Antibody recognition of the DNA ligase 3 BRCT domain

A phenylalanine set between two acidic residues on a surface loop marked the site on the target, the BRCT domain of human DNA ligase 3. The binder was an antibody Fv. Every structure and binding change described here was predicted by computation, and none was observed in an experiment.

Target sequence: VLLDIFTGVRLYLPPSTPDFSRLRRYFVAFDGDLVQEFDMTSATHVLGSRDKNPAAQQVSPEWIWACIRKRRLVAPC

Starting Fv: VH: QVQLVQSGAEVKKPGSSVKVSCKASGYTFTSHNISWVRQAPGQGLEYLGIISPYSDQANYNEKFKGRVTITADKSTSTAYMELSSLRSEDTAVYYCARLITRYSARTYRSDVWGQGTMVTVSS VL: DVVMTQSPLSLPVTLGQPASISCRSSQSLLSEYGNSLLYWFQQRPGQSPRRLIYEASKRDSGVPDRFSGSGSGTDFTLKISRVEAEDVGVYYCMQLRQLPRTFGQGTKLEIK

This is the structural model for those sequences.
Amino acid sequence: VLLDIFTGVRLYLPPSTPDFSRLRRYFVAFDGDLVQEFDMTSATHVLGSRDKNPAAQQVSPEWIWACIRKRRLVAPC
Amino acid sequence: QVQLVQSGAEVKKPGSSVKVSCKASGYTFTSHNISWVRQAPGQGLEYLGIISPYSDQANYNEKFKGRVTITADKSTSTAYMELSSLRSEDTAVYYCARLITRYSARTYRSDVWGQGTMVTVSS
Amino acid sequence: DVVMTQSPLSLPVTLGQPASISCRSSQSLLSEYGNSLLYWFQQRPGQSPRRLIYEASKRDSGVPDRFSGSGSGTDFTLKISRVEAEDVGVYYCMQLRQLPRTFGQGTKLEIK
């Protein structure tokens, strides 16, 4: 059983993101939930612009890798 | 157990408004959207709109924009749909539903539908 | 809006025989993740809709294996390998690829 690093995280991950397939695979493997663009208003975290959901936490690809390295959620970078 | 329980049937006159409630239980209310769908007698399903209880943002089918308002109350885990300026064509069963579109490798999540609320508009 | 077109709209079937329902979308239903956001619902008389198939081909929990979905992109099929009396009802396809969410017209399955 893999670690549950991203439990409770609902992320919009744009397909245009560099390294999209690897980021998606790892994020989901550690219990992350991906939301589709049309459901962005339910996201807790957005990689990229949060204009459509100002309530979401803006994050980067490096944040995903940092959480995995630390084996827990860390502050967004 | 995930449930959506709707308010009871209503009989309304043309020109009035109706507000249907949808109380969620068995899951974290803010973690999923609530959709509203209606079905006129003997007819197919018609989408009204959706609300995110997390962000309080709603999106509406353009056919109903201006007449439909969808809201959520986090403190009671209840979504509401209000339809104004009622016409006889608005006679239908109104459903709320939690429709799952998320991708997750580890957790299966089922759709859940409310029992439906009959709204009859007659003069 | 994405237009969903079902055929046939009426489907009388003899018990024990197969049934097949077609659904076509006016636009591709492929998601950012390569799966098709096409869903099949069953509505038995007097009941709320019930999801049968999600993501075009995946059976929901508790759905008998005689139900199967196939297709990708714009062309989809729901099959019932051997129709039973409990299968009577109306079957809808629905797309969840974009808002507003839209349904096919429905296919009424009846026993001959």

Binder residues carry the prefix HC (heavy chain) or LC (light chain), and unprefixed residues belong to the target. Numbering runs sequentially along each chain. Each mutant was made from the template, the best design at that point.

1. The mutant combining HC Q57K in CDR-H2 with HC T101I, HC R102T and HC A105R in CDR-H3 had a far lower predicted affinity than the template. The old residues had touched T41, K52, F38, D39, D33 and V28, among others. The mutant could not be placed reliably on the target, so no single swap could be blamed.

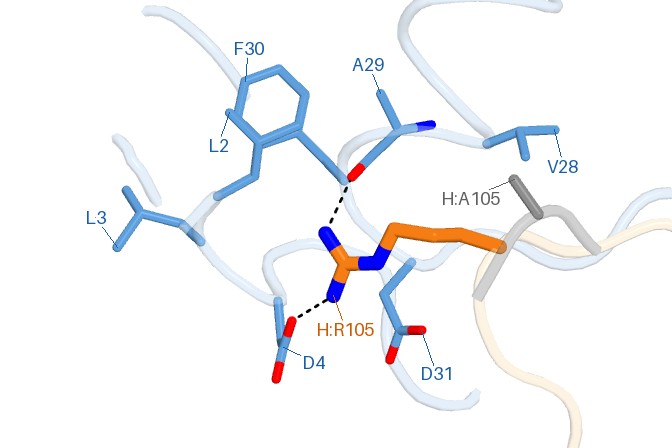
HC A105R is shown near D4, V28 and D31, with the old side chain gray, the new one orange and target residues blue. The close-ups each come from a single predicted structure, whose polar contacts are dashed; the discussion ignores those that don't recur across predictions.

2. After HC R106H in CDR-H3, the binder was predicted to hold the target about as tightly as the template did. Arginine had formed a salt bridge with D4 and a hydrogen bond to the L3 backbone. The shorter histidine hydrogen-bonded to D31 instead, which may have compensated. The template was retained.

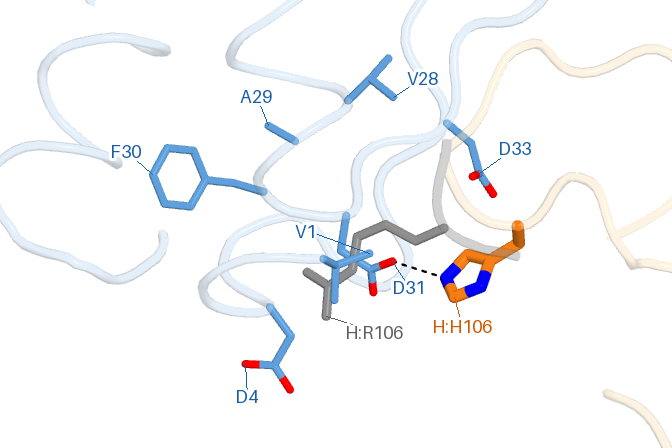
HC R106H is shown with D4, D31 and D33.

3. With HC Q57I, HC R102T and HC A105R installed, the Fv was expected to be a far inferior binder. The swaps removed an amide bonded to the K52 backbone and an arginine lying against R10, D33 and V35, and added bulk beside V28. No dependable structure emerged to show which change mattered.

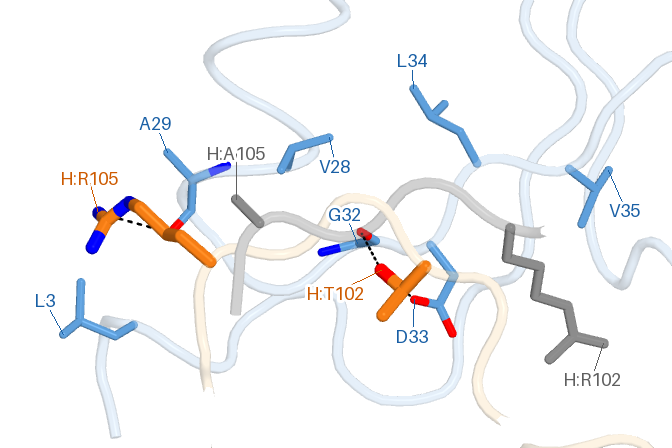
HC R102T and HC A105R are shown with V28, D33 and V35.

4. Carrying HC H32S, HC Q57E, HC A105S and LC K58N, the mutant was modelled as a far weaker binder than the template. HC H32 in CDR-H1 and LC K58 in CDR-L2 had made no lasting contact, whereas HC Q57 had rested on T41 and HC A105 on V28. The new binding mode was uncertain, leaving the loss unexplained.

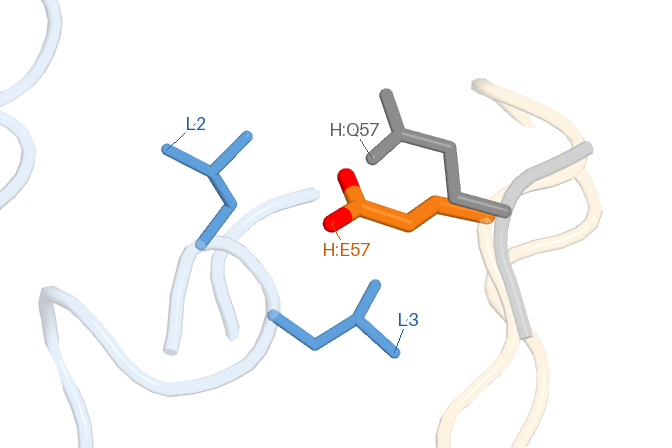
HC Q57E is shown with L2 and L3, the old binder overlaid on the new pose.

5. As for LC E32L and LC Y33F in CDR-L1, with LC Q98I in CDR-L3, predicted binding was essentially unaffected. Leucine kept the contact with P15 and removed a negative charge near E37. Phenylalanine lay against F20, R24 and L34 much as tyrosine had, while LC I98 made no steady contact. LC R97 gained a salt bridge to E37 as HC R106 lost one to D4, perhaps an even trade. The swaps were not kept.

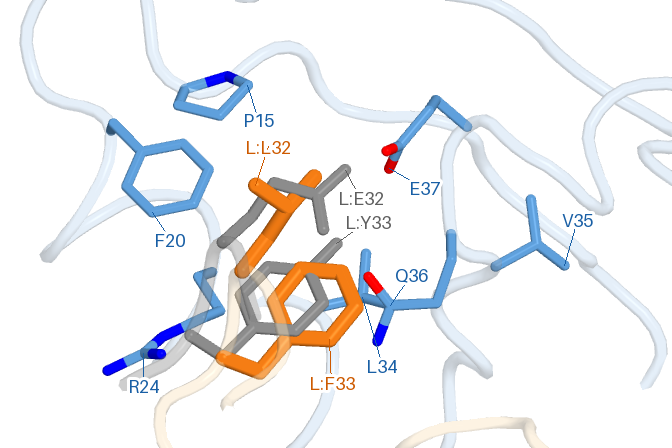
LC Y33F and LC E32L are shown with P15, F20, R24 and E37.

6. The LC Y33L mutant's computed affinity was higher than the template's. Leucine gave up the ring's contacts with F20 and Q36 but stayed against R24 and L34, and its backbone gained a hydrogen bond to R24. The smaller side chain may have let the loop settle better, although the same bond had appeared in mutant 5 without a net gain. This mutant became the template.

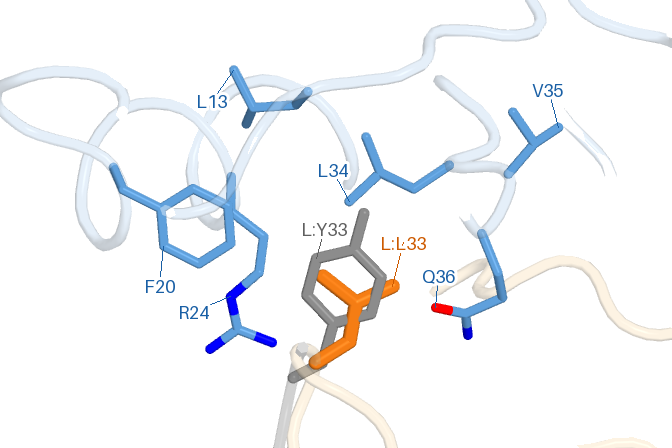
LC Y33L is shown with F20, R24, L34 and Q36.

7. After HC I50H, HC R102T and HC R106V, the binder was predicted to hold on far more loosely than the template. HC I50 in CDR-H2 had only grazed D39, but the arginines had formed salt bridges, HC R102 with D33 and HC R106 with D4. Removing both charges from this acidic patch was a plausible cause, though no trustworthy pose was available to support it.

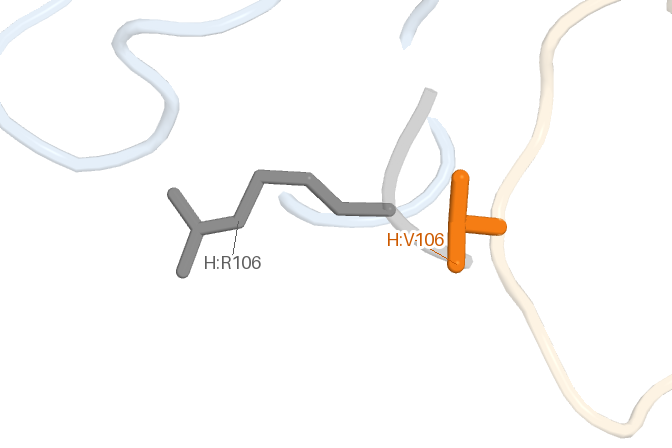
HC R106V is shown with the old binder overlaid on the new pose and no target residue near enough to draw.

8. With HC T101V, HC A105R and HC T107S installed in CDR-H3, the Fv was expected to be an equivalent binder. Valine, shaped like threonine but lacking its hydroxyl, kept the F38 contact and lost the bond to D39. The new arginine reached past V28 to pair with D4 and D31, while the serine dropped a hydrogen bond to D31 and HC R102 lost its salt bridge to D33. Gains and losses apparently cancelled, and the template stood.

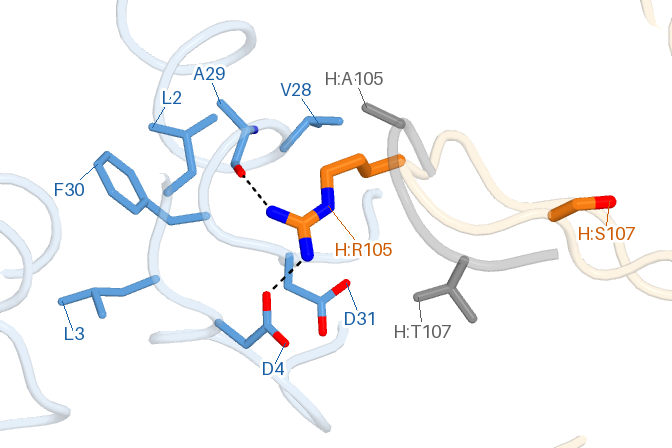
HC A105R and HC T107S are shown with D4, V28, A29 and D31.

9. Carrying HC S52L alone, the mutant was modelled as a far weaker binder than the template. This CDR-H2 serine had sat against T41 and hydrogen-bonded to its backbone. Such a close approach probably left no room for a branched, nonpolar leucine, although the mutant yielded no reliable structure in which to check.

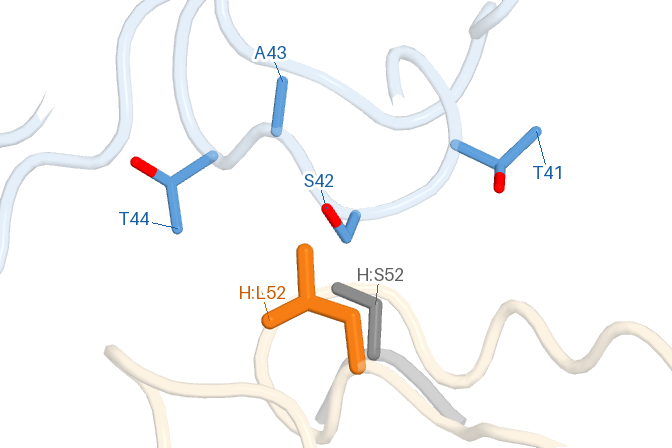
HC S52L is shown with T41, S42, A43 and T44, the old binder overlaid on the new pose.

10. In the case of HC Y54F in CDR-H2, predicted binding suffered greatly. Only a hydroxyl was removed, and either ring lay on A43, T44 and A55, so the local contacts did not explain the result. Farther away, HC Y103 and HC A105 lost their hold on V28 and HC S104 took their place, hinting at a shift of CDR-H3.

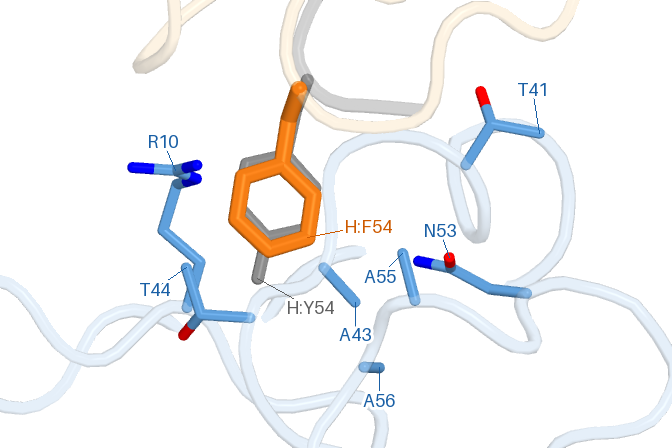
HC Y54F is shown with A43, T44 and A55.

11. The mutant combining HC Y54F, HC R102T, LC S31G and LC L33Y had a slightly higher predicted affinity than the template. The restored LC Y33 nestled among L13, F20, R24 and L34 and hydrogen-bonded to the backbones of L13 and V35. LC G31 only brushed Q36, as serine had, but its flexibility may have helped seat the tyrosine. HC T102 still touched D33, giving up a salt bridge but also removing a positive charge near R10, and HC F54 kept the old ring's contacts. All four swaps entered the template, including one that had been costly alone, and none could be credited separately.

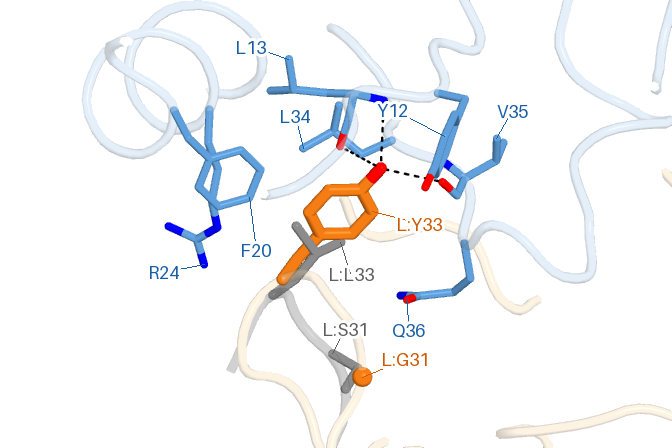
LC L33Y and LC S31G are shown with L13, F20, R24, V35 and Q36.

12. After HC Q57I, HC A105R and LC K58N, the binder was predicted to grip about as tightly as the template. Isoleucine stayed on T41 but could not bond to the K52 backbone. Arginine merely leaned on V28, as alanine had, with no salt bridge this time, and LC position 58 remained out of contact. None was carried forward.

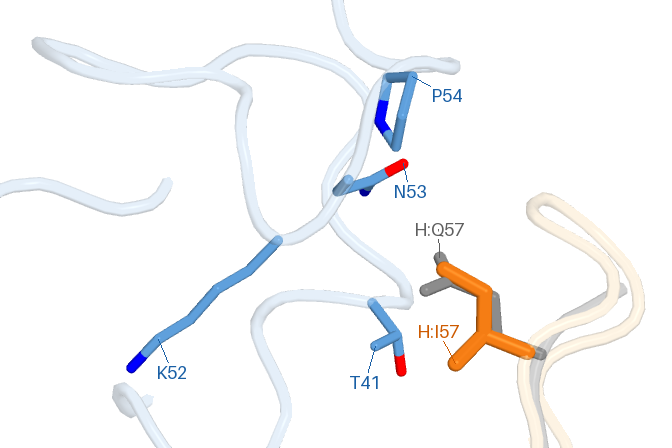
HC Q57I is shown with T41 and K52.

13. With HC I100V and HC Y108D installed in CDR-H3 and LC R101F in CDR-L3, the Fv was expected to be a superior binder. LC R101 had formed a salt bridge with D39, whereas phenylalanine packed against F38. Covering an exposed aromatic ring can be worth more than an ion pair that competes with water. Neither HC position touched the target steadily before or after, which made LC R101F the likeliest contributor, though it was not tested alone. This mutant became the template.

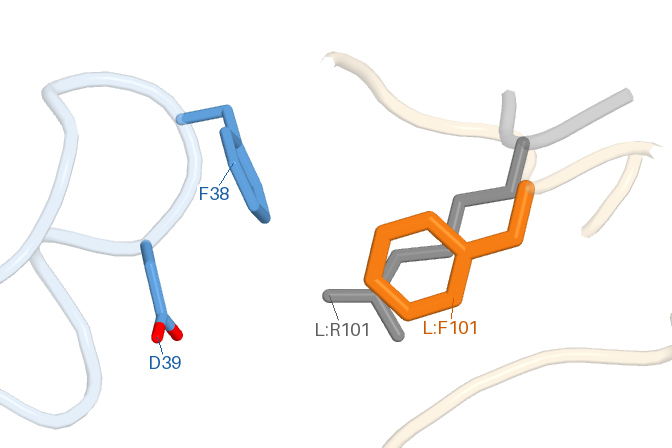
LC R101F is shown with F38 and D39.

14. Carrying LC L37S in CDR-L1, the mutant was modelled as binding much like the template. Leucine had rested on Q36, and serine hydrogen-bonded to it instead. Glutamine offers both methylene groups and polar atoms, which may explain why either partner served. The template was unchanged.

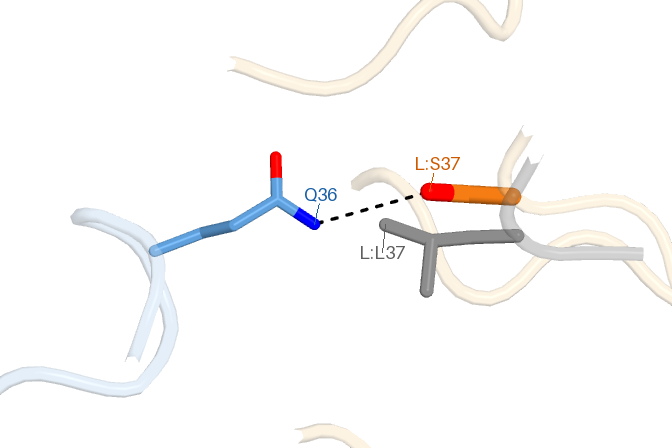
LC L37S is shown with Q36.

15. As for HC T101R, HC S104Q and HC R106Y in CDR-H3, computed binding suffered severely. The new arginine formed salt bridges with D33 and D39 but came close to the like-charged R10. Glutamine bonded to D31 where serine had bonded to D33, and tyrosine exchanged a salt bridge with D31 for contact with V1. HC T102 also came away from D33, and HC Y103 from R24. Crowding and repulsion may have outweighed the added ion pairs.

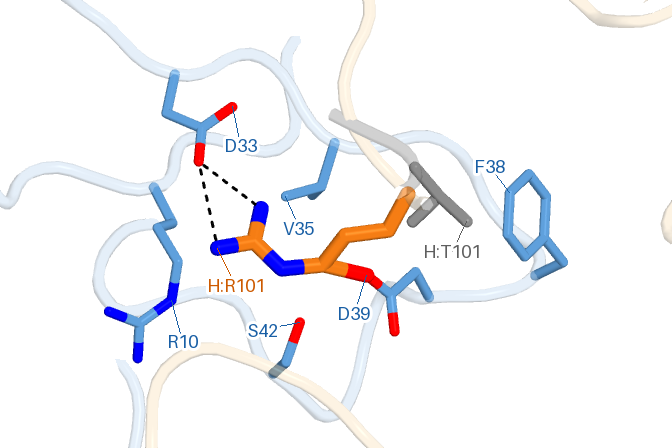
HC T101R is shown with R10, D33, F38 and D39.

16. The mutant bearing HC F54Y, HC Q57E and LC G31S had a lower predicted affinity than the template. Tyrosine lay on S42 and T44, leaving A43 and A55, and glutamate hydrogen-bonded to T41 in place of the K52 backbone. HC S52 lost its grip on T41 and bonded to S42. This rearrangement of CDR-H2 may have been costly, but so may the loss of the glycine, although LC position 31 scarcely met Q36 in either form.

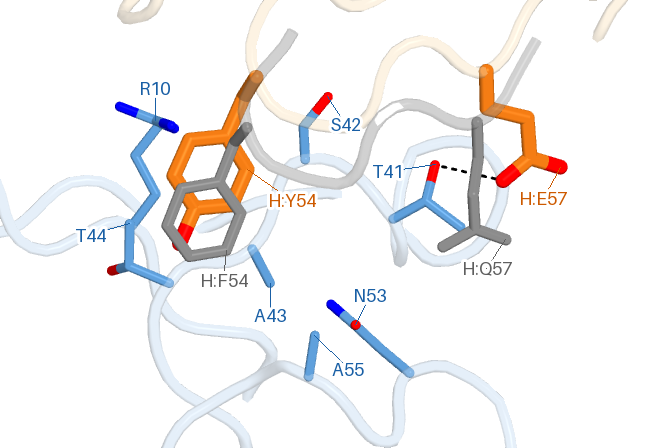
HC F54Y and HC Q57E are shown with T41, S42, T44 and A55.

17. After HC T101V, HC T102R and LC K58N, the binder was predicted to hold on about as firmly as the template. Valine again kept the F38 contact and lost the bond to D39. Arginine paired with D39 and bonded to S42, a gain perhaps offset by its nearness to R10. LC N58 made no lasting contact, and the template stayed.

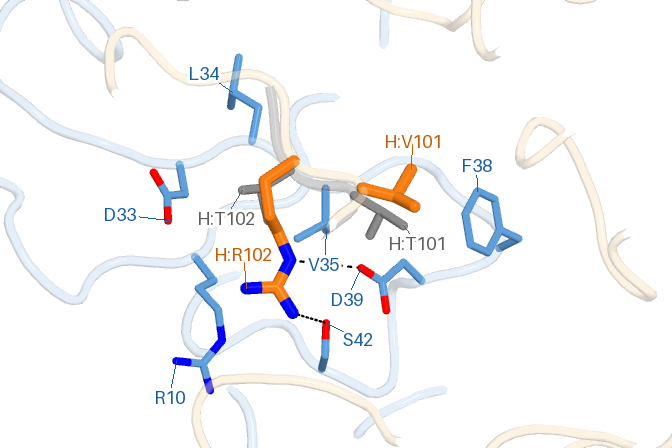
HC T102R and HC T101V are shown with R10, D33, F38 and D39.

18. With HC Q57E, HC T107D, LC S36N and LC F101H installed, the Fv was expected to be a comparable binder. Histidine lay against F38 as phenylalanine had, suggesting that another flat ring could serve. Glutamate stayed on T41 without the bond to K52, and the other two positions had no steady contact. HC S52 lost its bond to T41 here too, so that loss alone seemed insufficient to explain mutant 16. The swaps were not adopted.

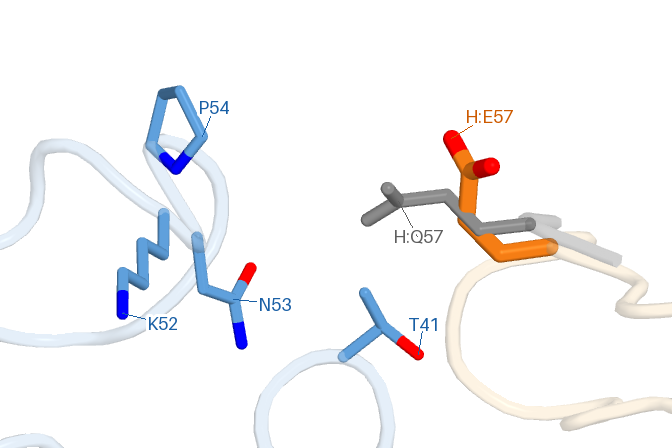
HC Q57E is shown with T41, K52, N53 and P54.

The best design overall was mutant 13, which had a confidently modelled interface and was predicted to bind far better than the starting Fv. It differed from the start by HC Y54F, HC I100V, HC R102T, HC Y108D, LC S31G and LC R101F.

Final Fv: VH: QVQLVQSGAEVKKPGSSVKVSCKASGYTFTSHNISWVRQAPGQGLEYLGIISPFSDQANYNEKFKGRVTITADKSTSTAYMELSSLRSEDTAVYYCARLVTTYSARTDRSDVWGQGTMVTVSS VL: DVVMTQSPLSLPVTLGQPASISCRSSQSLLGEYGNSLLYWFQQRPGQSPRRLIYEASKRDSGVPDRFSGSGSGTDFTLKISRVEAEDVGVYYCMQLRQLPFTFGQGTKLEIK

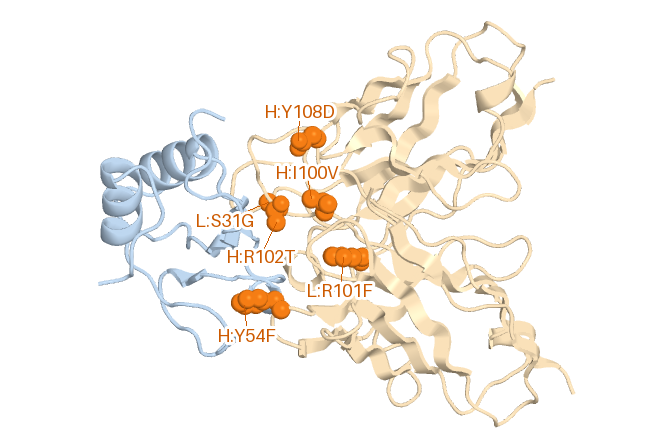
The whole final complex is shown with the target pale blue, the binder pale orange and the side chains that differ from the start as orange spheres.

The predictions favored a binder that surrounded F38 with LC L99, a ring at LC 101 and a compact threonine or valine at HC 101, while HC N33 bonded to the neighboring D39. The patch around R24 and L34 took a hydrophobic side chain at LC 33: leucine did better in the starting background, but tyrosine made wider contacts in the design that also carried LC G31. HC Y103 covered V28 and paired its backbone with that of L34, and HC S104, HC R106 and HC R109 supplied a hydroxyl and positive charges to D31 and D33. Along T41 to T44, the favored arrangement was a small serine at HC 52 and an aromatic ring at HC 54, where the choice between tyrosine and phenylalanine appeared to depend on the other swaps present.

The predictions argued against bulk at HC 52 and, less certainly because the swaps came in groups, against crowding CDR-H3 near R10 or stripping the arginines from HC 102 and HC 106 together. Added salt bridges were no guarantee of better predicted binding.